# An antibody Fv against an actinomycete carrier domain

The surface this antibody covers is mostly helical. A hydrophobic patch of methionine, leucine and isoleucine lies at one side, and an acidic stretch leads from it to an arginine and a phenylalanine near the end of the chain. It belongs to a carrier domain-containing protein from Actinomycetes.

Target sequence: MSDSTTANDTRDILGGYVQELIGIEEVGQDDLLLDIGGNSLIATMLANRVELAWDFRPTMIELMTCKFGELVDLCTERRGFHGK

Starting Fv: VH: EVQLVESGGDLVKPGGSLKLSCAASRFTFSDYGFSWVRQTPDKRLEWVATILTSGSLKYYPDSVKGRFTISRDNAKNTLYLQMSSLRSEDTAMYYCARYDDDFIAYWGQGTSVTVSS VL: DVVMTQTPLSLPVSLGDQASISCRSSQSVLNPFGITALHWYLQKPGQSPKVLMYKVSNRASGVSDRFSGSGSGTDFTLKISRVEAEDLGVYFCSQNLGVEVTFGAGTKLELK

All structures and binding outcomes here are computational predictions, not measurements. Antibody residues carry H: or L: for the heavy or light chain and are numbered sequentially along each; residues without a prefix are the target's. Each variant is made from the current lead, the best design so far, and compared with it.

## CDR-H2 and CDR-L1

The first variant has lysine in place of H:Leu52, a CDR-H2 residue that rests against Glu62. Predicted engagement of the target wanes sharply, and no reliable pose emerges. A positive charge might seem suited to a glutamate, but the leucine probably shelters in a spot where a long, charged side chain is costly to bury.

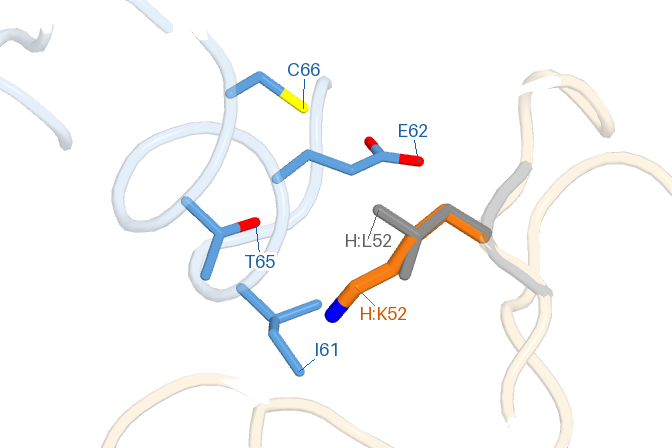
Lysine (orange) in place of H:Leu52 (gray), laid onto the earlier pose, with target residues Ile61, Glu62, Thr65 and Cys66 in blue. Throughout, dashed lines are the polar contacts of just the one model drawn; the text goes by what most predictions agree on, which may be fewer bonds.

In CDR-L1, leucine is tried in place of L:Phe33, which nestles among Leu33, Asn39, Ser40, Ala43, Met60, Leu63 and Met64 and forms a backbone hydrogen bond to Ser40. For binding, this is predicted to be harmful. Leucine reaches Leu34, Ser40, Met60 and Met64 but loses the other contacts and the hydrogen bond, suggesting that the pocket needs the ring's full breadth.

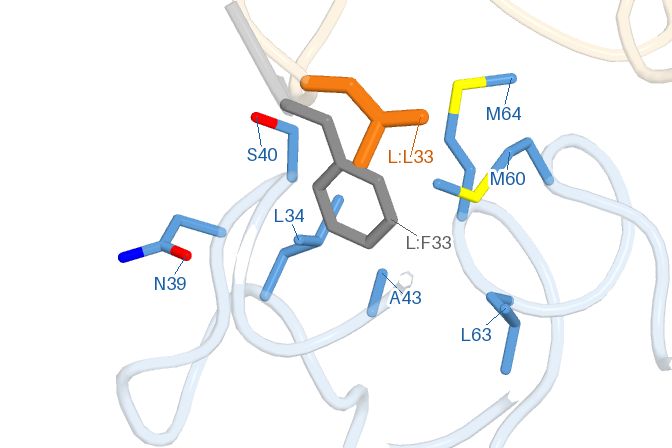
Leucine in place of L:Phe33, with Leu34, Asn39, Ser40, Ala43, Met60, Leu63 and Met64.

Next comes tryptophan in place of H:Ser54, which touches Leu74 and hydrogen-bonds to Glu77. Swapped into the current lead, it severely impairs predicted binding and leaves the docking uncertain. The indole is probably too large for this close approach to the helix.

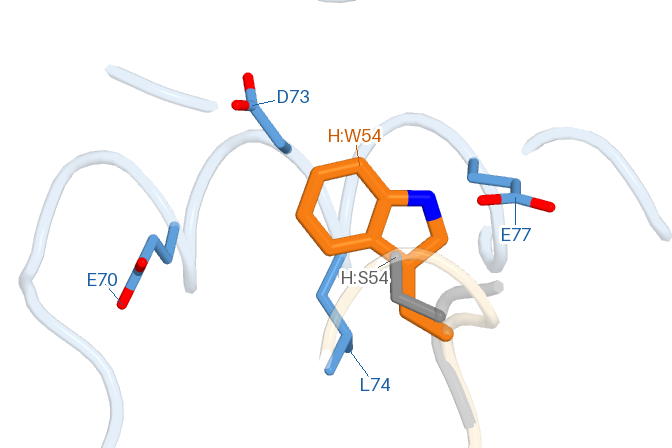
Tryptophan in place of H:Ser54, with Glu70, Asp73, Leu74 and Glu77.

One position along, serine in place of H:Gly55 alters a residue that only grazes Glu77. The model expects binding to rise. The serine hydrogen-bonds to Glu77, plausibly because a small hydroxyl can reach the carboxylate without crowding it. This variant becomes the current lead.

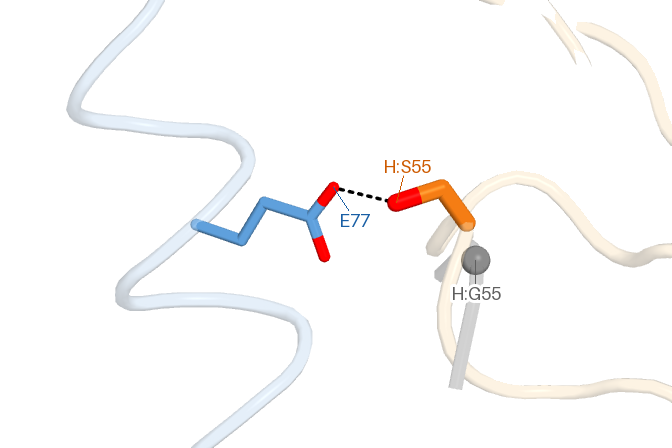
Serine in place of H:Gly55, with Glu77.

## The light-chain loops and CDR-H2

One variant combines asparagine in place of H:Ser55, leucine in place of L:Phe33 and asparagine in place of L:Leu97. These positions supply the Glu77 hydrogen bond, the ring in the pocket and a faint contact with Met64, respectively. The predicted verdict is greatly reduced binding, with no dependable pose. Losing the ring was unfavorable alone and probably contributes, but the shares cannot be separated.

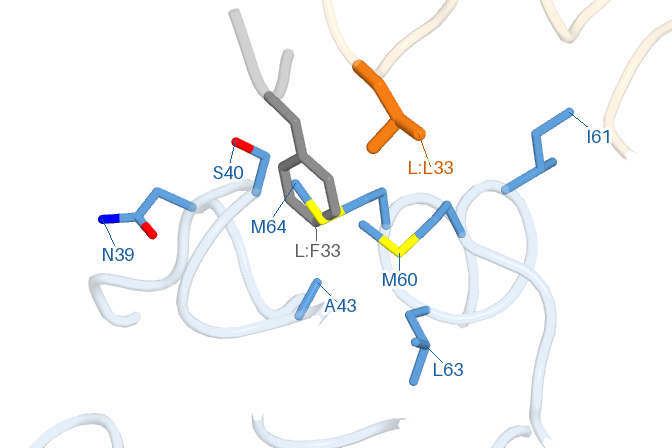
Leucine in place of L:Phe33, with Asn39, Ser40, Ala43, Met60, Ile61, Leu63 and Met64.

Glycine in place of L:Pro32 removes a side chain that lies against Leu34 and Met64. This CDR-L1 substitution is predicted to favor binding and is carried forward. Glycine merely brushes Leu34, so the contacts do not explain the gain; a freer backbone may help seat the neighboring L:Phe33.

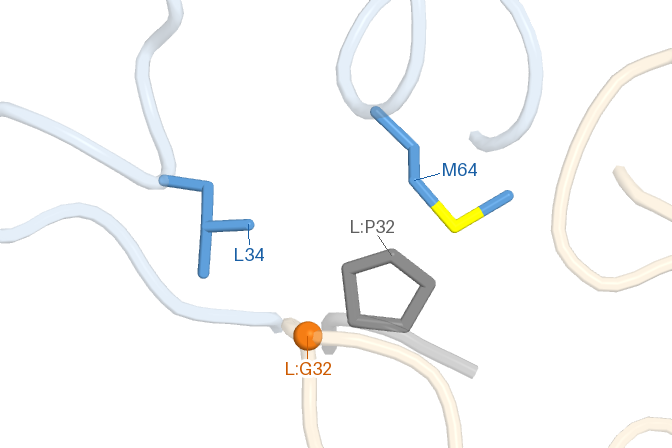
Glycine in place of L:Pro32, with Leu34 and Met64.

Proline in place of L:Glu100 changes a CDR-L3 residue with no lasting target contact. Modelled engagement wanes greatly. Proline makes no stable contact either, but L:Val99 loses Ile61, and H:Leu57 trades Cys66 for Leu74. Its constrained backbone may reshape the loop and shift the whole Fv.

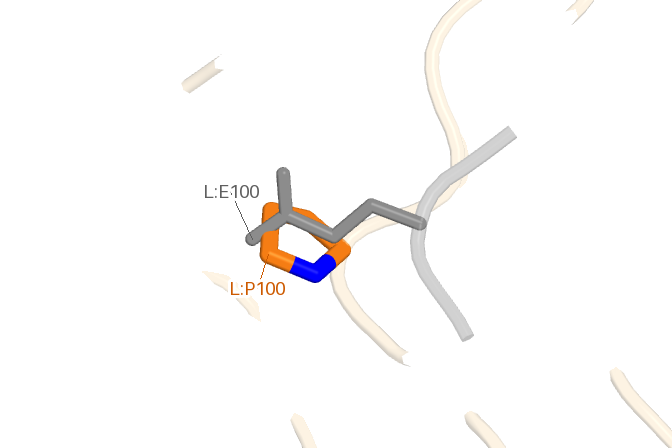
Proline in place of L:Glu100, with no target residue close enough to be drawn.

## The heavy chain around Glu62

The next variant has asparagine in place of both H:Leu52 and H:Thr53, and tryptophan in place of H:Ser54. The leucine and threonine lie against Glu62, the threonine also hydrogen-bonding to it, while the serine meets Leu74 and Glu77. For binding, the combination is predicted to be very harmful, and the complex cannot be placed with confidence. Tryptophan alone had the same effect, so little is learned about either asparagine.

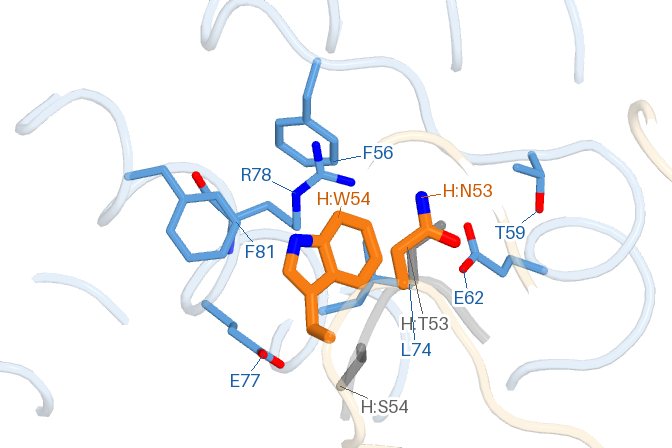
Tryptophan in place of H:Ser54 and asparagine in place of H:Thr53, laid onto the earlier pose, with Phe56, Thr59, Glu62, Leu74, Glu77, Arg78 and Phe81.

Valine in place of H:Gly33 adds a side chain at a CDR-H1 position with no consistent target contact. Swapped into the current lead, it boosts predicted binding and is kept. Valine settles against Ile61 and Glu62, probably filling an empty space with a compact nonpolar group. Elsewhere, the H:Ser55 bond to Glu77 reappears, while H:Leu57 loses Cys66 and L:Val99 loses Ile61.

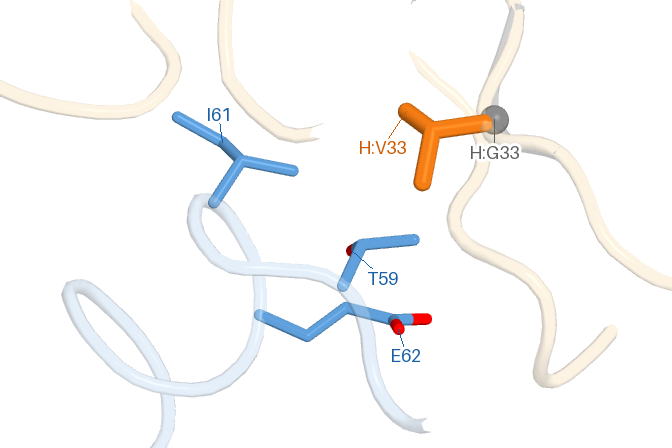
Valine in place of H:Gly33, with Thr59, Ile61 and Glu62.

Glycine in place of H:Ser55, aspartate in place of H:Leu57 and proline in place of L:Leu97 arrive together. The old residues hydrogen-bond to Glu77, cover Glu70 and Leu74, and skim Met64, respectively. The model expects binding to fall steeply and finds no convincing pose. Undoing the serine, bringing a negative charge near Glu70 and constraining CDR-L3 could each contribute.

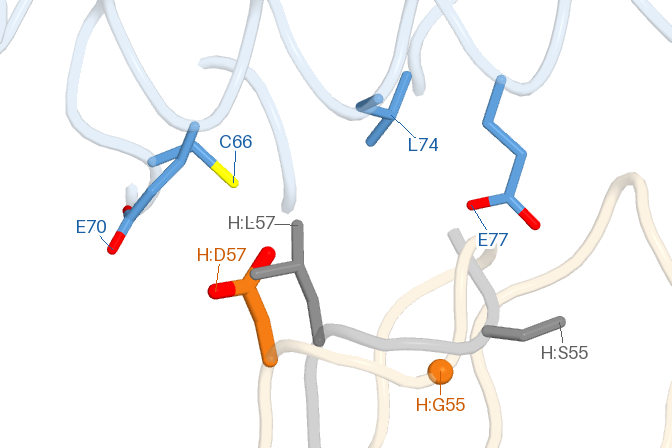
Aspartate in place of H:Leu57 and glycine in place of H:Ser55, with Cys66, Glu70, Leu74 and Glu77.

## CDR-H3 and Met60

Tyrosine in place of H:Asp101 replaces a residue that leans on Met60, hydrogen-bonds to its backbone and shares a main-chain hydrogen bond with Ile61. The predicted verdict is much weaker binding. Tyrosine keeps only the Ile61 bond, although H:Val33 gains Thr59. Met60 begins a helical segment, where exposed backbone amides welcome a short carboxylate, and tyrosine probably cannot fill that role.

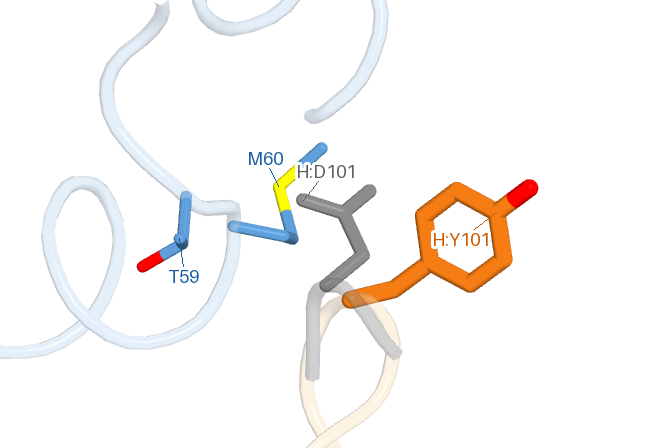
Tyrosine in place of H:Asp101, with Thr59 and Met60.

Valine in place of the same H:Asp101 brings a smaller, nonpolar side chain to Met60 and Ile61. It is predicted to disfavor binding strongly. Valine touches Met60 but makes neither hydrogen bond; H:Val33 also loses Ile61 and Glu62, and H:Asp102 loses Met60. Both replacements forfeit the bond to the Met60 backbone, which suggests that it anchors the loop.

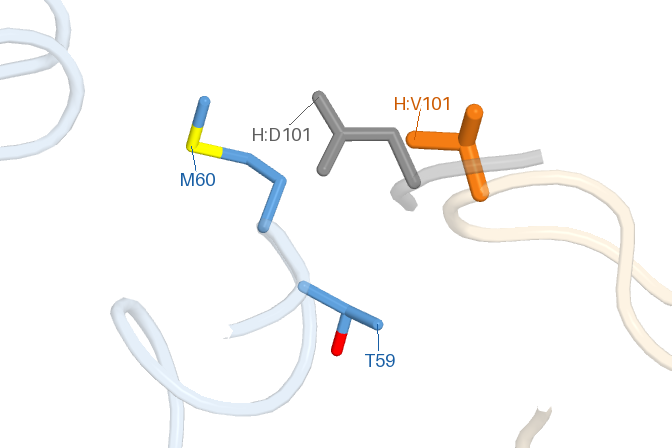
Valine in place of H:Asp101, with Thr59 and Met60.

## The heavy chain from Ile61 to His82

Another variant joins isoleucine in place of H:Ser30, histidine in place of H:Tyr32 and tyrosine in place of H:Thr53. The serine touches Phe81 and forms a backbone hydrogen bond to Arg78, H:Tyr32 has no persistent contact, and the threonine lies against Glu62 and Arg78, hydrogen-bonding to the former. Predicted engagement intensifies, and all three enter the current lead.

H:Ile30 keeps the backbone bond and spreads over Glu77, Arg78 and Phe81; H:His32 grazes Arg78; H:Tyr53 lies along Asp73, Leu74 and Glu77. H:Asp31 gains a hydrogen bond to His82, H:Leu52 meets Thr65 and L:Val99 regains Ile61, while H:Ser54 loses Leu74 and H:Ser55 its bonds to Glu77. Broader coverage of the helix may outweigh the lost bonds, though no single substitution can be credited.

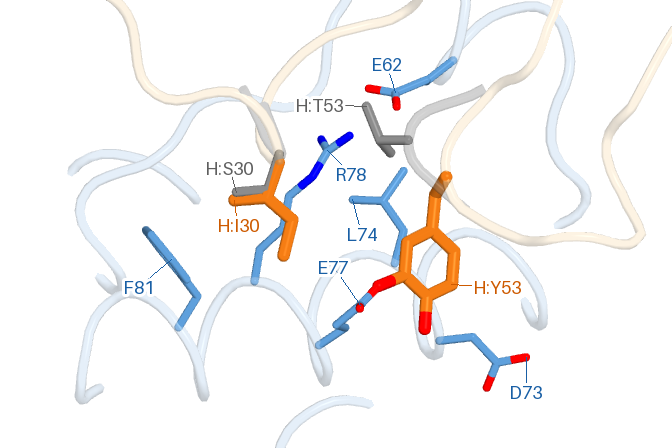
Tyrosine in place of H:Thr53 and isoleucine in place of H:Ser30, with the old binder laid onto the new pose beside Glu62, Asp73, Leu74, Glu77, Arg78 and Phe81.

Serine in place of H:Val33, tyrosine in place of H:Leu52 and proline in place of H:Asp102 are then tried together. The valine contacts Ile61 and Glu62, the leucine Thr65 and the aspartate Met60. For binding, the set is predicted to be highly damaging, and no trustworthy pose remains. Lost nonpolar contact, added bulk and a stiffened CDR-H3 are all possible causes.

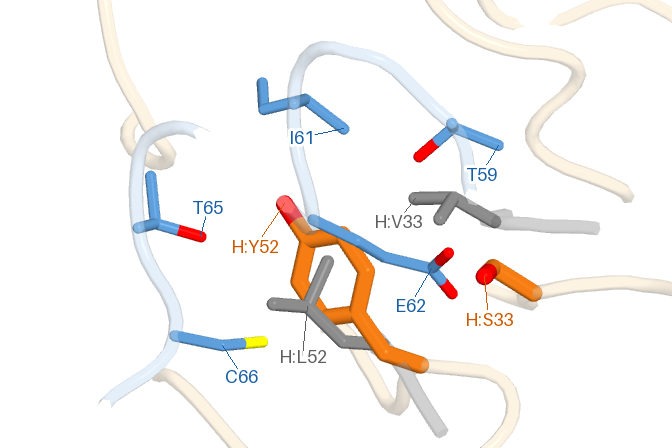
Tyrosine in place of H:Leu52 and serine in place of H:Val33, with Thr59, Ile61, Glu62, Thr65 and Cys66.

Phenylalanine in place of H:Leu57 enlarges a side chain that rests on Glu70. Swapped into the current lead, it badly impairs predicted binding, leaving the arrangement of the complex unresolved. Both residues are hydrophobic, so the rigid ring's size or shape is the likelier problem.

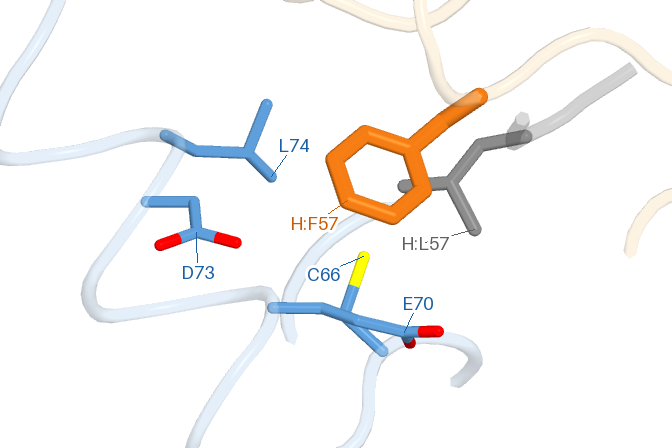
Phenylalanine in place of H:Leu57, with Cys66, Glu70, Asp73 and Leu74.

A further variant has glutamate in place of H:Ile30, aspartate in place of H:Leu57 and serine in place of L:Asn96. The isoleucine covers Glu77, Arg78 and Phe81, the leucine meets Glu70, and the asparagine lightly touches Ile61. The model expects binding to fall a long way and yields no credible pose. Repulsion between the new carboxylates and Glu77 and Glu70 is plausible, but no substitution here is tested alone.

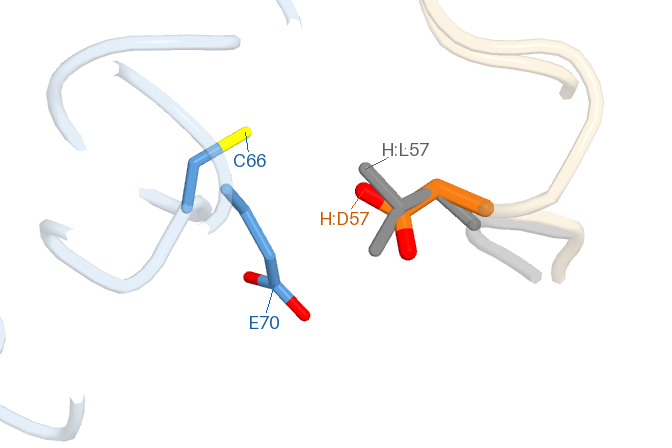
Aspartate in place of H:Leu57, laid onto the earlier pose, with Cys66 and Glu70.

Leucine in place of H:Tyr53 removes the ring lying along Asp73, Leu74 and Glu77. The predicted verdict is sharply reduced binding. Leucine keeps Leu74 but otherwise turns to Thr59 and Glu62, with backbone hydrogen bonds to Glu62 and Arg78. H:Ile30 loses Glu77, H:Asp31 loses His82, and H:Val33 exchanges Glu62 for Thr59. The tyrosine's reach appears to hold both loops in position against the helix.

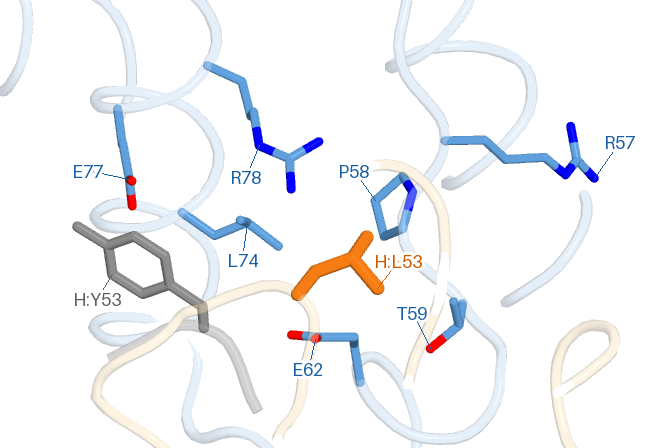
Leucine in place of H:Tyr53, with Arg57, Pro58, Thr59, Glu62, Leu74, Glu77 and Arg78.

## The whole interface

The best design overall carries H:Ile30, H:His32, H:Val33, H:Tyr53, H:Ser55 and L:Gly32. It is predicted to bind far better than the starting Fv, with a confidently modelled interface.

Final Fv: VH: EVQLVESGGDLVKPGGSLKLSCAASRFTFIDHVFSWVRQTPDKRLEWVATILYSSSLKYYPDSVKGRFTISRDNAKNTLYLQMSSLRSEDTAMYYCARYDDDFIAYWGQGTSVTVSS VL: DVVMTQTPLSLPVSLGDQASISCRSSQSVLNGFGITALHWYLQKPGQSPKVLMYKVSNRASGVSDRFSGSGSGTDFTLKISRVEAEDLGVYFCSQNLGVEVTFGAGTKLELK

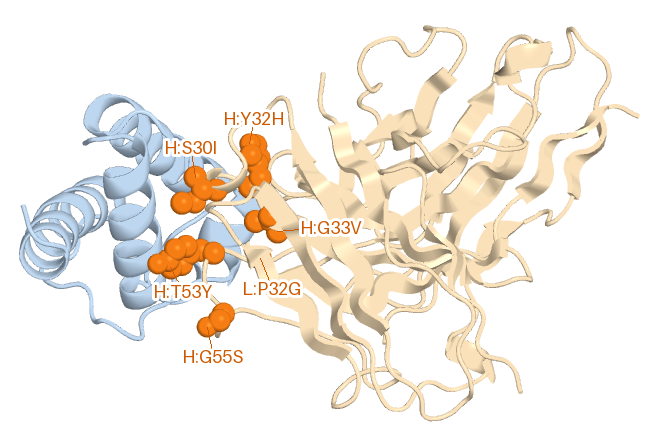
The whole final complex, with the target in pale blue, the binder in pale orange and side chains that differ from the start as orange spheres.

The predictions favor an aromatic ring at L:33 in the pocket lined by Met60, Leu63 and Met64, with flexible glycine beside it at L:32. They favor aspartate at H:101 to meet the Met60 backbone, and compact valine at H:33 against Ile61 and Glu62. Along the helix bearing Glu77, tyrosine outperforms leucine at H:53, and isoleucine at H:30 is part of a favorable combination. Leucine is preferred over the alternatives tried at H:52 and H:57. Serine at H:55 helps when introduced, although its hydrogen bond is absent from the final model.

The same predictions argue against lysine at H:52, large rings at H:54 and H:57, proline at L:100 and any loss of the H:101 carboxylate. More tentatively, they discourage negative charges facing Glu70 and Glu77. This target appears to prefer closely fitted nonpolar and aromatic side chains, held in register by hydrogen bonds involving the backbone.